A nanobody against a STAS domain protein from Methanomicrobiales

A lone tyrosine, carried on a loop, marked the nanobody's site on this anti-sigma-factor antagonist (STAS) domain protein from Methanomicrobiales. The rest of the site combined a run of serines with largely nonpolar helical surfaces and two arginines.

Target sequence: MEDHLSIQEREISGITILDISGRIDAATSSQIEGELGKKIDTGVTTLILNMKDLSYISSSGLRVILAALKRVKAEEGTIALATLQPGPGEVFKMTGFDRLFPISPSVEQAVEKLKS

Starting nanobody (VHH): QVQLVESGGGLVQPGGSLRLSCVASGFTFDPDLIYFMGWFRQAPGKEREGLSRIVINIPDLTSYSDSVKGRFTISRDNAKNTVYLQMNSLKPEDTAVYYCARQRITPRGTPTVDYWGQGTQVTVSS

Computed backbone of the complex, before any changes:
């Protein structure tokens, strides 16, 4: 596999955090689709995606994340994004994803907003 | 070969409306890139300005410049390979040549126009 994606799960204050590193592209998007699907299937409706180490996101990746957002919104939940790198951050801004997702400069700030 | 053909420009009174169309042909997509169709305009003596864009290879997501937000709407019809700009409440300062463009972006880069249309004149005058 030439492409790399790592997803690590943790919890802060009862909120699920997925620490994402590497690339979300056509070759790896099924991995994050599976991880998001599993969490949502277990009834998790509020998630933080920590994108501190995410260097790349393709159109396939955006479709996966958008589909997951629609699923949790149906249960009055949300998916927040934290710690976007400049490249992926510009992608989110240019596509309008920054209007769909709460975006925070840190996981700590994202947790605080979601606890309210 | 990608081609972009604009239509729908013309003369309109202040407060009026126009709908611009941009028919695209020959599109190919790199699955790792994100693509937009966008509308730009250039008034005499001014720099070309971006107005609105729509993501074309994921579900429709749009953005607008502050100068046209609330008055202009971008949309697309995938069956016709066409992107539209609905312009309402037109003002004389909207007078310009309007261009359709395809843009692409990588995760590290500023959006780059890879194809321009020929432009269509919009004139808002009494």
């Amino acid at each position: 596999m030439e492409d790399h994606l790592s997803i690590q799960e943790r919890e802060i204050s009862g909120i699920t955090i997925l620490d994402i590193s590497g690339r979300i592209d056509a070759a790896t998007s099924s991995q994050i689709e599976g991880e998001l699907g599993k969490k949502i299937d277990t009834g998790v409706t509020t998630l933080i995606l920590n994108m501190k180490d995410l260097s790349y996101i393709s159109s396939s990746g955006l479709r996966v994340i958008l589909a997951a957002l629609k699923r949790v919104k149906a249960e009055e939940g949300t998916i927040a994004l934290a710690t976007l790198q400049p490249g992926p951050g510009e992608v989110f801004k240019m596509t309008g994803f920054d209007r769909l997702f709460p975006i925070s400069p840190s996981v700590e700030q994202a947790v605080e907003k979601l606890k309210s | 070969q990608v081609q972009l053909v604009e239509s729908g420009g013309g003369l309109v009174q202040p407060g009026g409306s126009l709908r611009l169309s941009c028919v695209a042909s020959g599109f190919t997509f790199d699955p790792d890139l994100i693509y937009f169709m966008g509308w730009f305009r250039q008034a005499p003596g001014k720099e070309r300005e971006g107005l609105s864009r729509i993501v074309i290879n994921i579900p429709d997501l749009t953005s607008y410049s502050d100068s046209v937000k609330g008055r202009f709407t971008i949309s697309r019809d995938n069956a016709k390979n066409t992107v539209y700009l609905q312009m309402n409440s037109l003002k004389p300062e909207d007078t310009a040549v309007y261009y359709c463009a395809r843009q692409r972006i990588t995760p590290r880069g500023t959006p780059t126009v890879d194809y321009w249309g020929q432009g269509t004149q919009v004139t808002v005058s009494s």

Residues were numbered sequentially along each chain, not by an antibody scheme. All structures, and the direction of every change in binding, came from computation and were not checked by experiment.

In the starting model, the nanobody's CDR1 lay against target S58, S59, L62, M94 and T95. CDR2 extended over target R63, L66, F97 and L100, while CDR3 reached target Y56, V91 and M94. Each design mutated the best nanobody so far, the incumbent, and was compared with it.

Design 1. F36->Y, in CDR1, gave a poorer predicted binder. The phenylalanine had rested against target M94 and T95. Tyrosine adds a hydroxyl that needs room and a polar partner, which may have been awkward here, but the mutant could not be placed reliably on the target, so the cause stayed uncertain. The starting nanobody remained the incumbent.

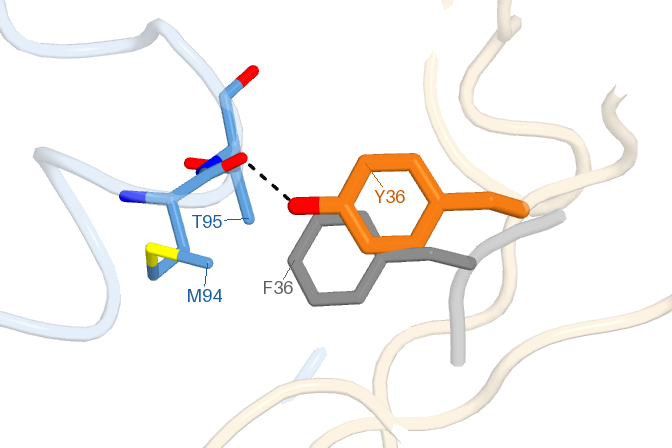
F36->Y beside target M94 and T95, with the old side chain gray, the new one orange and target residues blue. Dashes in these pictures mark polar contacts in a single prediction; the text follows the consensus of the predictions, so the two can differ.

Design 2. P111->L, in CDR3, was predicted to boost binding. Proline had lain against target M94, whereas leucine only grazed it, so the contacts did not explain the gain. L111 was carried forward.

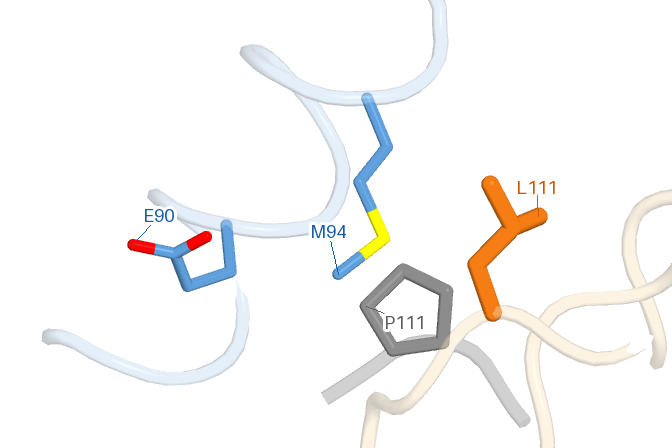
P111->L with target E90 and M94.

Design 3. R53->M, in CDR2, was predicted to diminish binding. In the incumbent, the arginine had made only light contact with target M94. Methionine settled against target T95, but nanobody L33 lost its backbone hydrogen bond to target S59. The new nonpolar contact apparently did not make up for that bond or for the arginine's polar group, and R53 stayed.

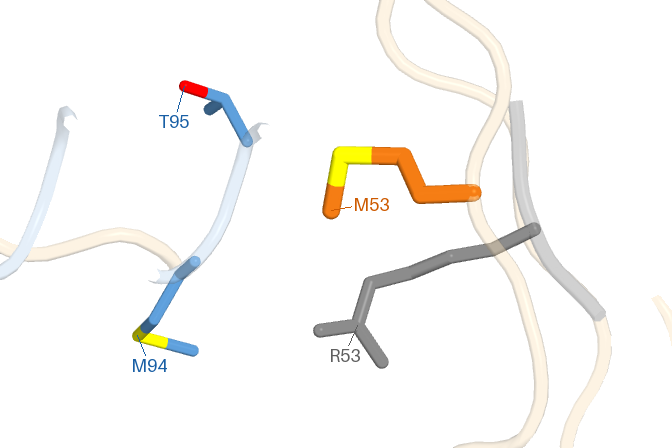
R53->M with target M94 and T95.

Design 4. G109->F, in CDR3, produced a far better predicted binder. Glycine, lacking a side chain, had scarcely reached target M94. The phenyl ring lay against target Y56, G87, P88 and V91, and covering this aromatic and aliphatic patch probably accounted for the gain. It came even though nanobody D32 now sat near the like charge of target D25. This design became the incumbent.

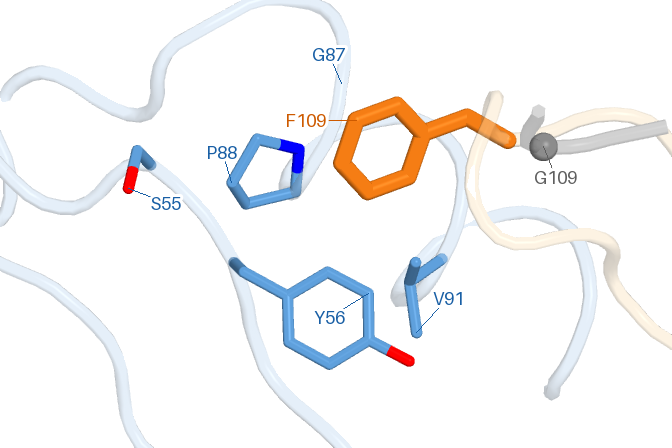
G109->F among target Y56, G87, P88 and V91.

Design 5. F36->Y, now in the presence of F109 and L111, was predicted to diminish binding sharply. The incumbent's phenylalanine still met target M94 and T95, and the tyrosine variant again yielded no dependable model of the complex to explain the loss. F36 was retained.

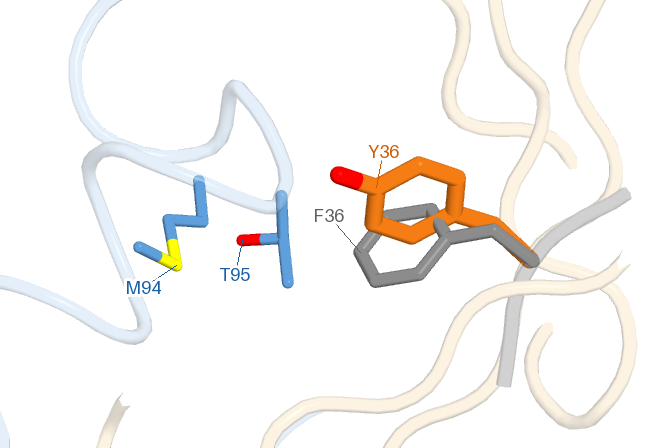
F36->Y with target M94 and T95.

Design 6. I34->L, in CDR1, made a poorer predicted binder. Isoleucine had touched target S58, S59 and L62. Leucine kept the latter two but traded target S58 for T95, and nanobody I105 lost contact with target V91. Since the side chains are isomers, branching was the likely difference, and I34 stayed.

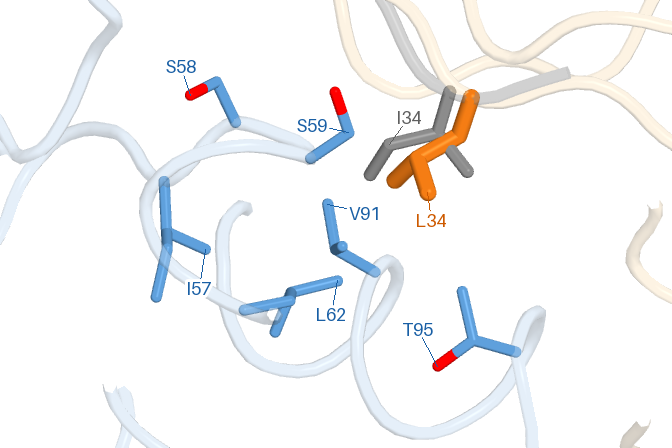
I34->L with target S58, S59, L62, V91 and T95.

Design 7. F109->Q was predicted to diminish binding. Glutamine still met target Y56, G87 and V91 and hydrogen-bonded to the backbone of target S55, but it left target P88. The nanobody shifted, bringing its I34 onto target R63 and its I58 onto target L66 and L100. Its D32 moved away from target D25, but the hydrogen bonds from D32 to target A26 and from nanobody L33 to target S59 broke. A flexible amide seemed a weak substitute for the ring, and the incumbent stood.

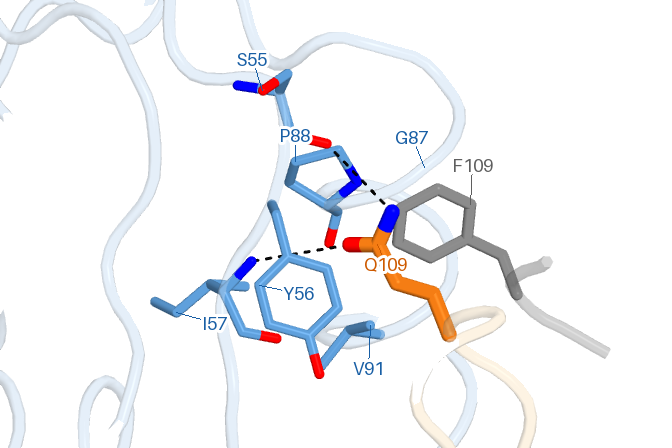
F109->Q with target S55, Y56, G87, P88 and V91.

Design 8. V55->L in CDR2, together with F109->N, gave a poorer predicted binder. Leucine met target T95 as valine had, although nanobody L61 lost its own contact there. Asparagine kept target G87 and V91 but gave up Y56 and P88. Reduced cover of that patch agreed with the glutamine result, but the two mutations could not be judged separately. Neither was kept.

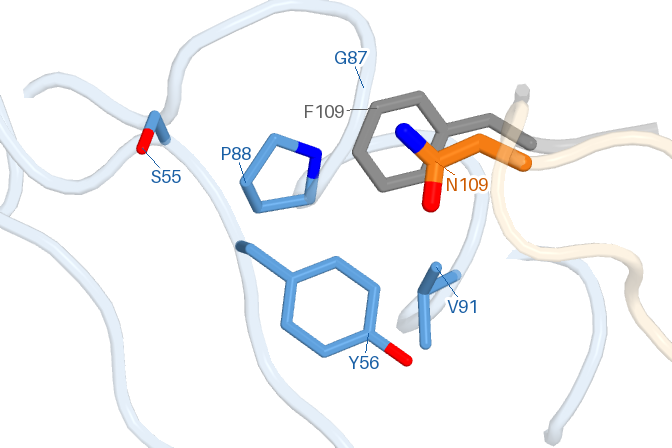
F109->N with target Y56, G87, P88 and V91.

Design 9. Pairing F36->Y with N57->H, in CDR2, was predicted to diminish binding greatly. Tyrosine hydrogen-bonded to the backbone of target M94 and T95 but no longer packed against the methionine. Histidine only brushed target R63, to which the backbone of nanobody N57 had been hydrogen-bonded. Nanobody I105 also left target V91, and nanobody F109 left target P88. The tyrosine had done as badly alone, so the histidine's share was unclear. Both were dropped.

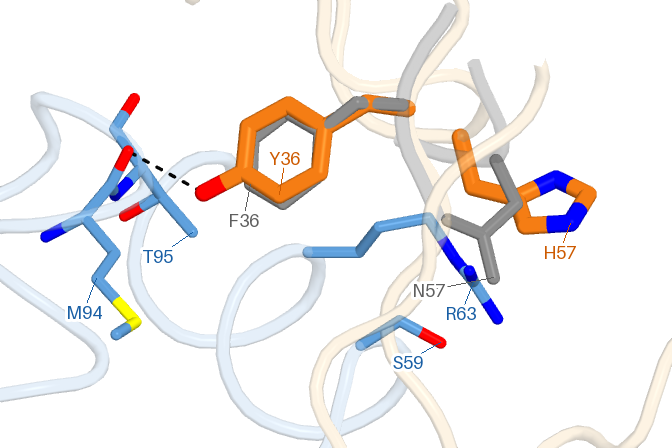
F36->Y and N57->H with target S59, R63, M94 and T95.

Design 10. D32->M, in CDR1, yielded a far poorer predicted binder. Although close to the like charge of target D25, the aspartate had nestled against target A26 and S58, hydrogen-bonding to the former's backbone and to the serine. Methionine merely skimmed target R63. The nanobody moved, and its L33 and I34 lost their hold on target S58 and S59. New contacts, from its I34 to target R63 and F97 and its F36 to target S59, apparently could not replace the polar anchor. D32 stayed.

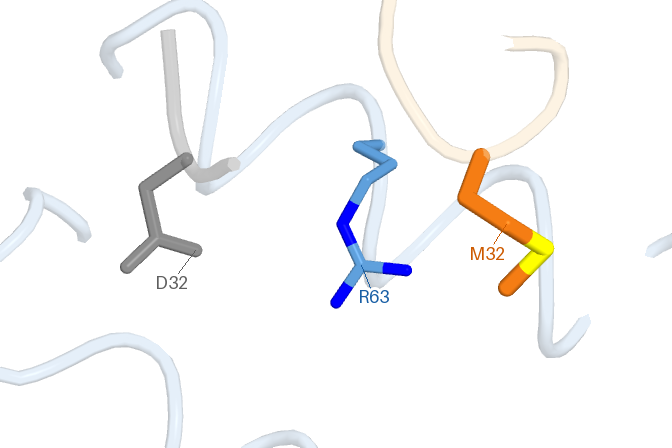
D32->M with target R63, the old binder laid onto the new pose.

Design 11. D32->H was predicted to diminish binding. Histidine avoided the like charge, stayed against target A26 and made a backbone hydrogen bond to target Y56, but the aspartate's bonds to target A26 and S58 were gone. Both replacements suggested that those bonds outweighed any repulsion from target D25. The incumbent was unchanged.

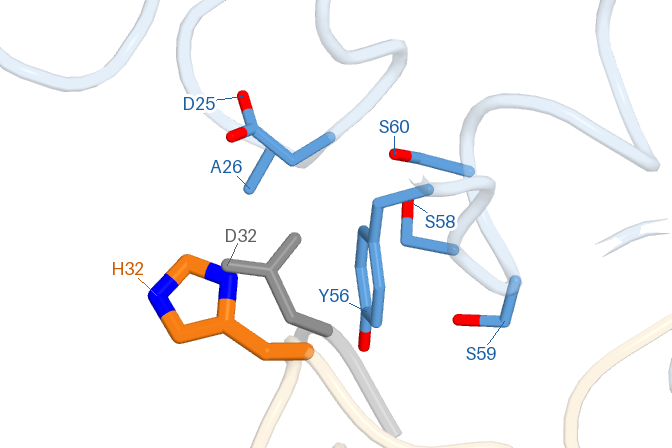
D32->H with target D25, A26, Y56 and S58.

Design 12. P59->W, in CDR2, made a much poorer predicted binder. Proline had lightly touched target L66, while tryptophan spread across target L66, L69, K70 and L100. Nanobody N57 lost its backbone bond to target R63, nanobody I58 exchanged target L62 for L66, and nanobody L61 left target T95. The bulky ring probably gained its contacts by unseating its own loop, and it was not kept.

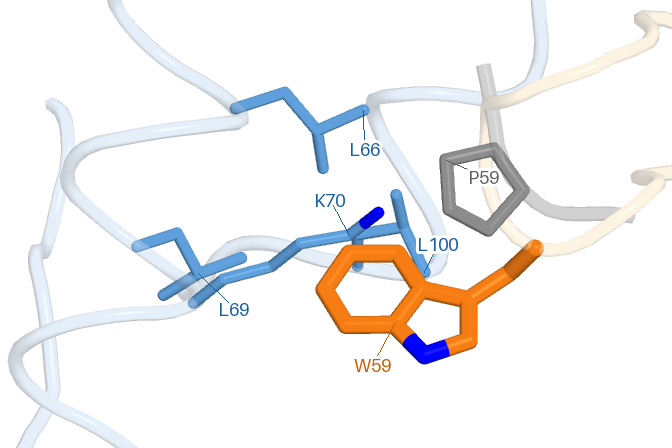
P59->W with target L66, L69, K70 and L100, the old binder laid onto the new pose.

Design 13. F36->Y combined with L61->H, in CDR2, was predicted to diminish binding steeply. Tyrosine exchanged packing against target M94 and T95 for hydrogen bonds to their backbone. Histidine kept the leucine's contacts with target F97 and L100, swapped target T95 for G96, and hydrogen-bonded to target R99. Nanobody V55 and I105 lost target T95 and V91, respectively. Added polar bonds seemed not to repay lost packing, though the histidine's own effect was not isolated. The incumbent held.

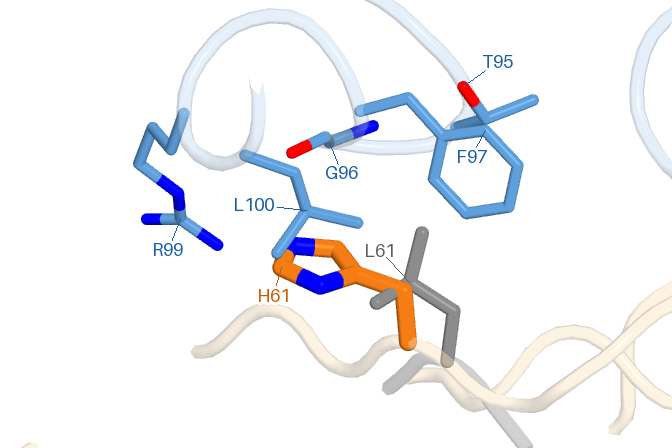
L61->H with target T95, G96, F97, R99 and L100.

Design 14. P107->A, in CDR3, left predicted binding about the same. Proline and alanine both made only glancing contact with target Y56, suggesting that this side chain contributed little. P107 was retained.

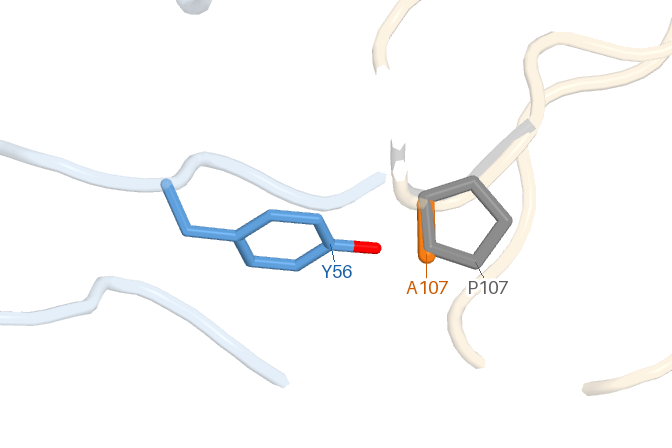
P107->A with target Y56.

Design 15. I58->L, in CDR2, gave a better predicted binder. Leucine preserved the contacts with target S59, L62 and R63 and also reached target F97, although nanobody L61 slipped off target T95. Branching farther from the backbone may have fitted this mostly nonpolar surface more closely. L58 was carried forward.

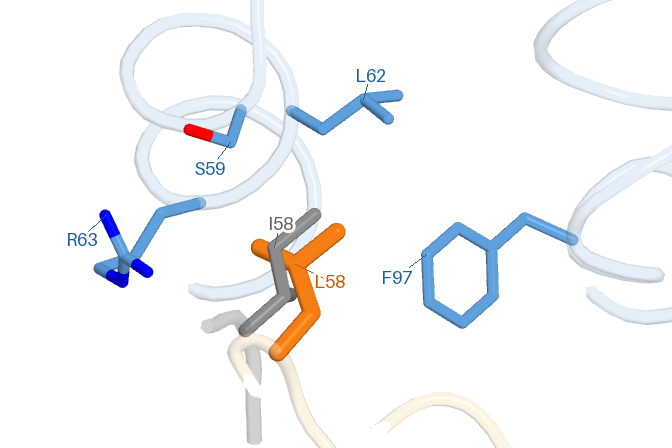
I58->L with target S59, L62, R63 and F97.

Design 16. F29->D in CDR1 and P59->L in CDR2 were together predicted to boost binding. Neither residue at position 29 made a lasting contact with the target, and leucine met target L66, as proline did in this incumbent. Nanobody D32 gained a hydrogen bond to the backbone of target S60 and nanobody L61 regained target T95, while nanobody I34 lost target L62. A subtle reseating may have helped, but neither mutation could be credited alone. Both were kept.

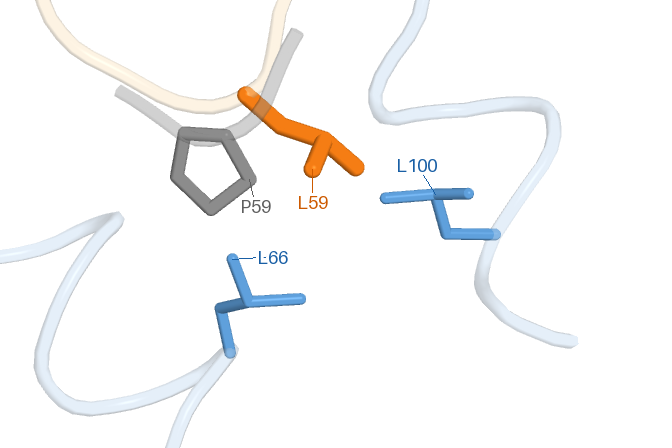
P59->L with target L66 and L100.

Design 16 was the best overall and a far better predicted binder than the start, with a confidently modelled interface. It carried F29->D, I58->L, P59->L, G109->F and P111->L.

Final nanobody: QVQLVESGGGLVQPGGSLRLSCVASGFTDDPDLIYFMGWFRQAPGKEREGLSRIVINLLDLTSYSDSVKGRFTISRDNAKNTVYLQMNSLKPEDTAVYYCARQRITPRFTLTVDYWGQGTQVTVSS

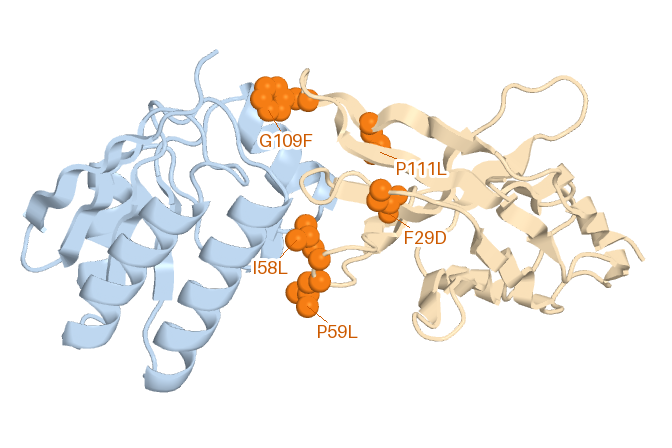
The whole final complex, with the target pale blue, the nanobody pale orange and side chains that differ from the start as orange spheres.

Against this target, the predictions favored a polar anchor alongside closely fitted nonpolar side chains. Nanobody D32 supplied the anchor, hydrogen-bonding to target A26, S58 and S60, while the neighbouring nanobody backbone engaged target S59. Phenylalanine was preferred at nanobody position 109, over target Y56, G87, P88 and V91, and at nanobody position 36, against target M94 and T95. Aliphatic shape also mattered in the nanobody, with isoleucine favored at 34 and leucine at 58, while its V55, L59, L61 and I105 completed the nonpolar face.

The predictions disfavored a hydroxyl on the nanobody's ring at 36, glycine or an amide at 109, methionine at 53, tryptophan at 59, and methionine or histidine at 32. Extra contacts were generally not worth having when they cost the hydrogen bonds and packing that already seated the loops.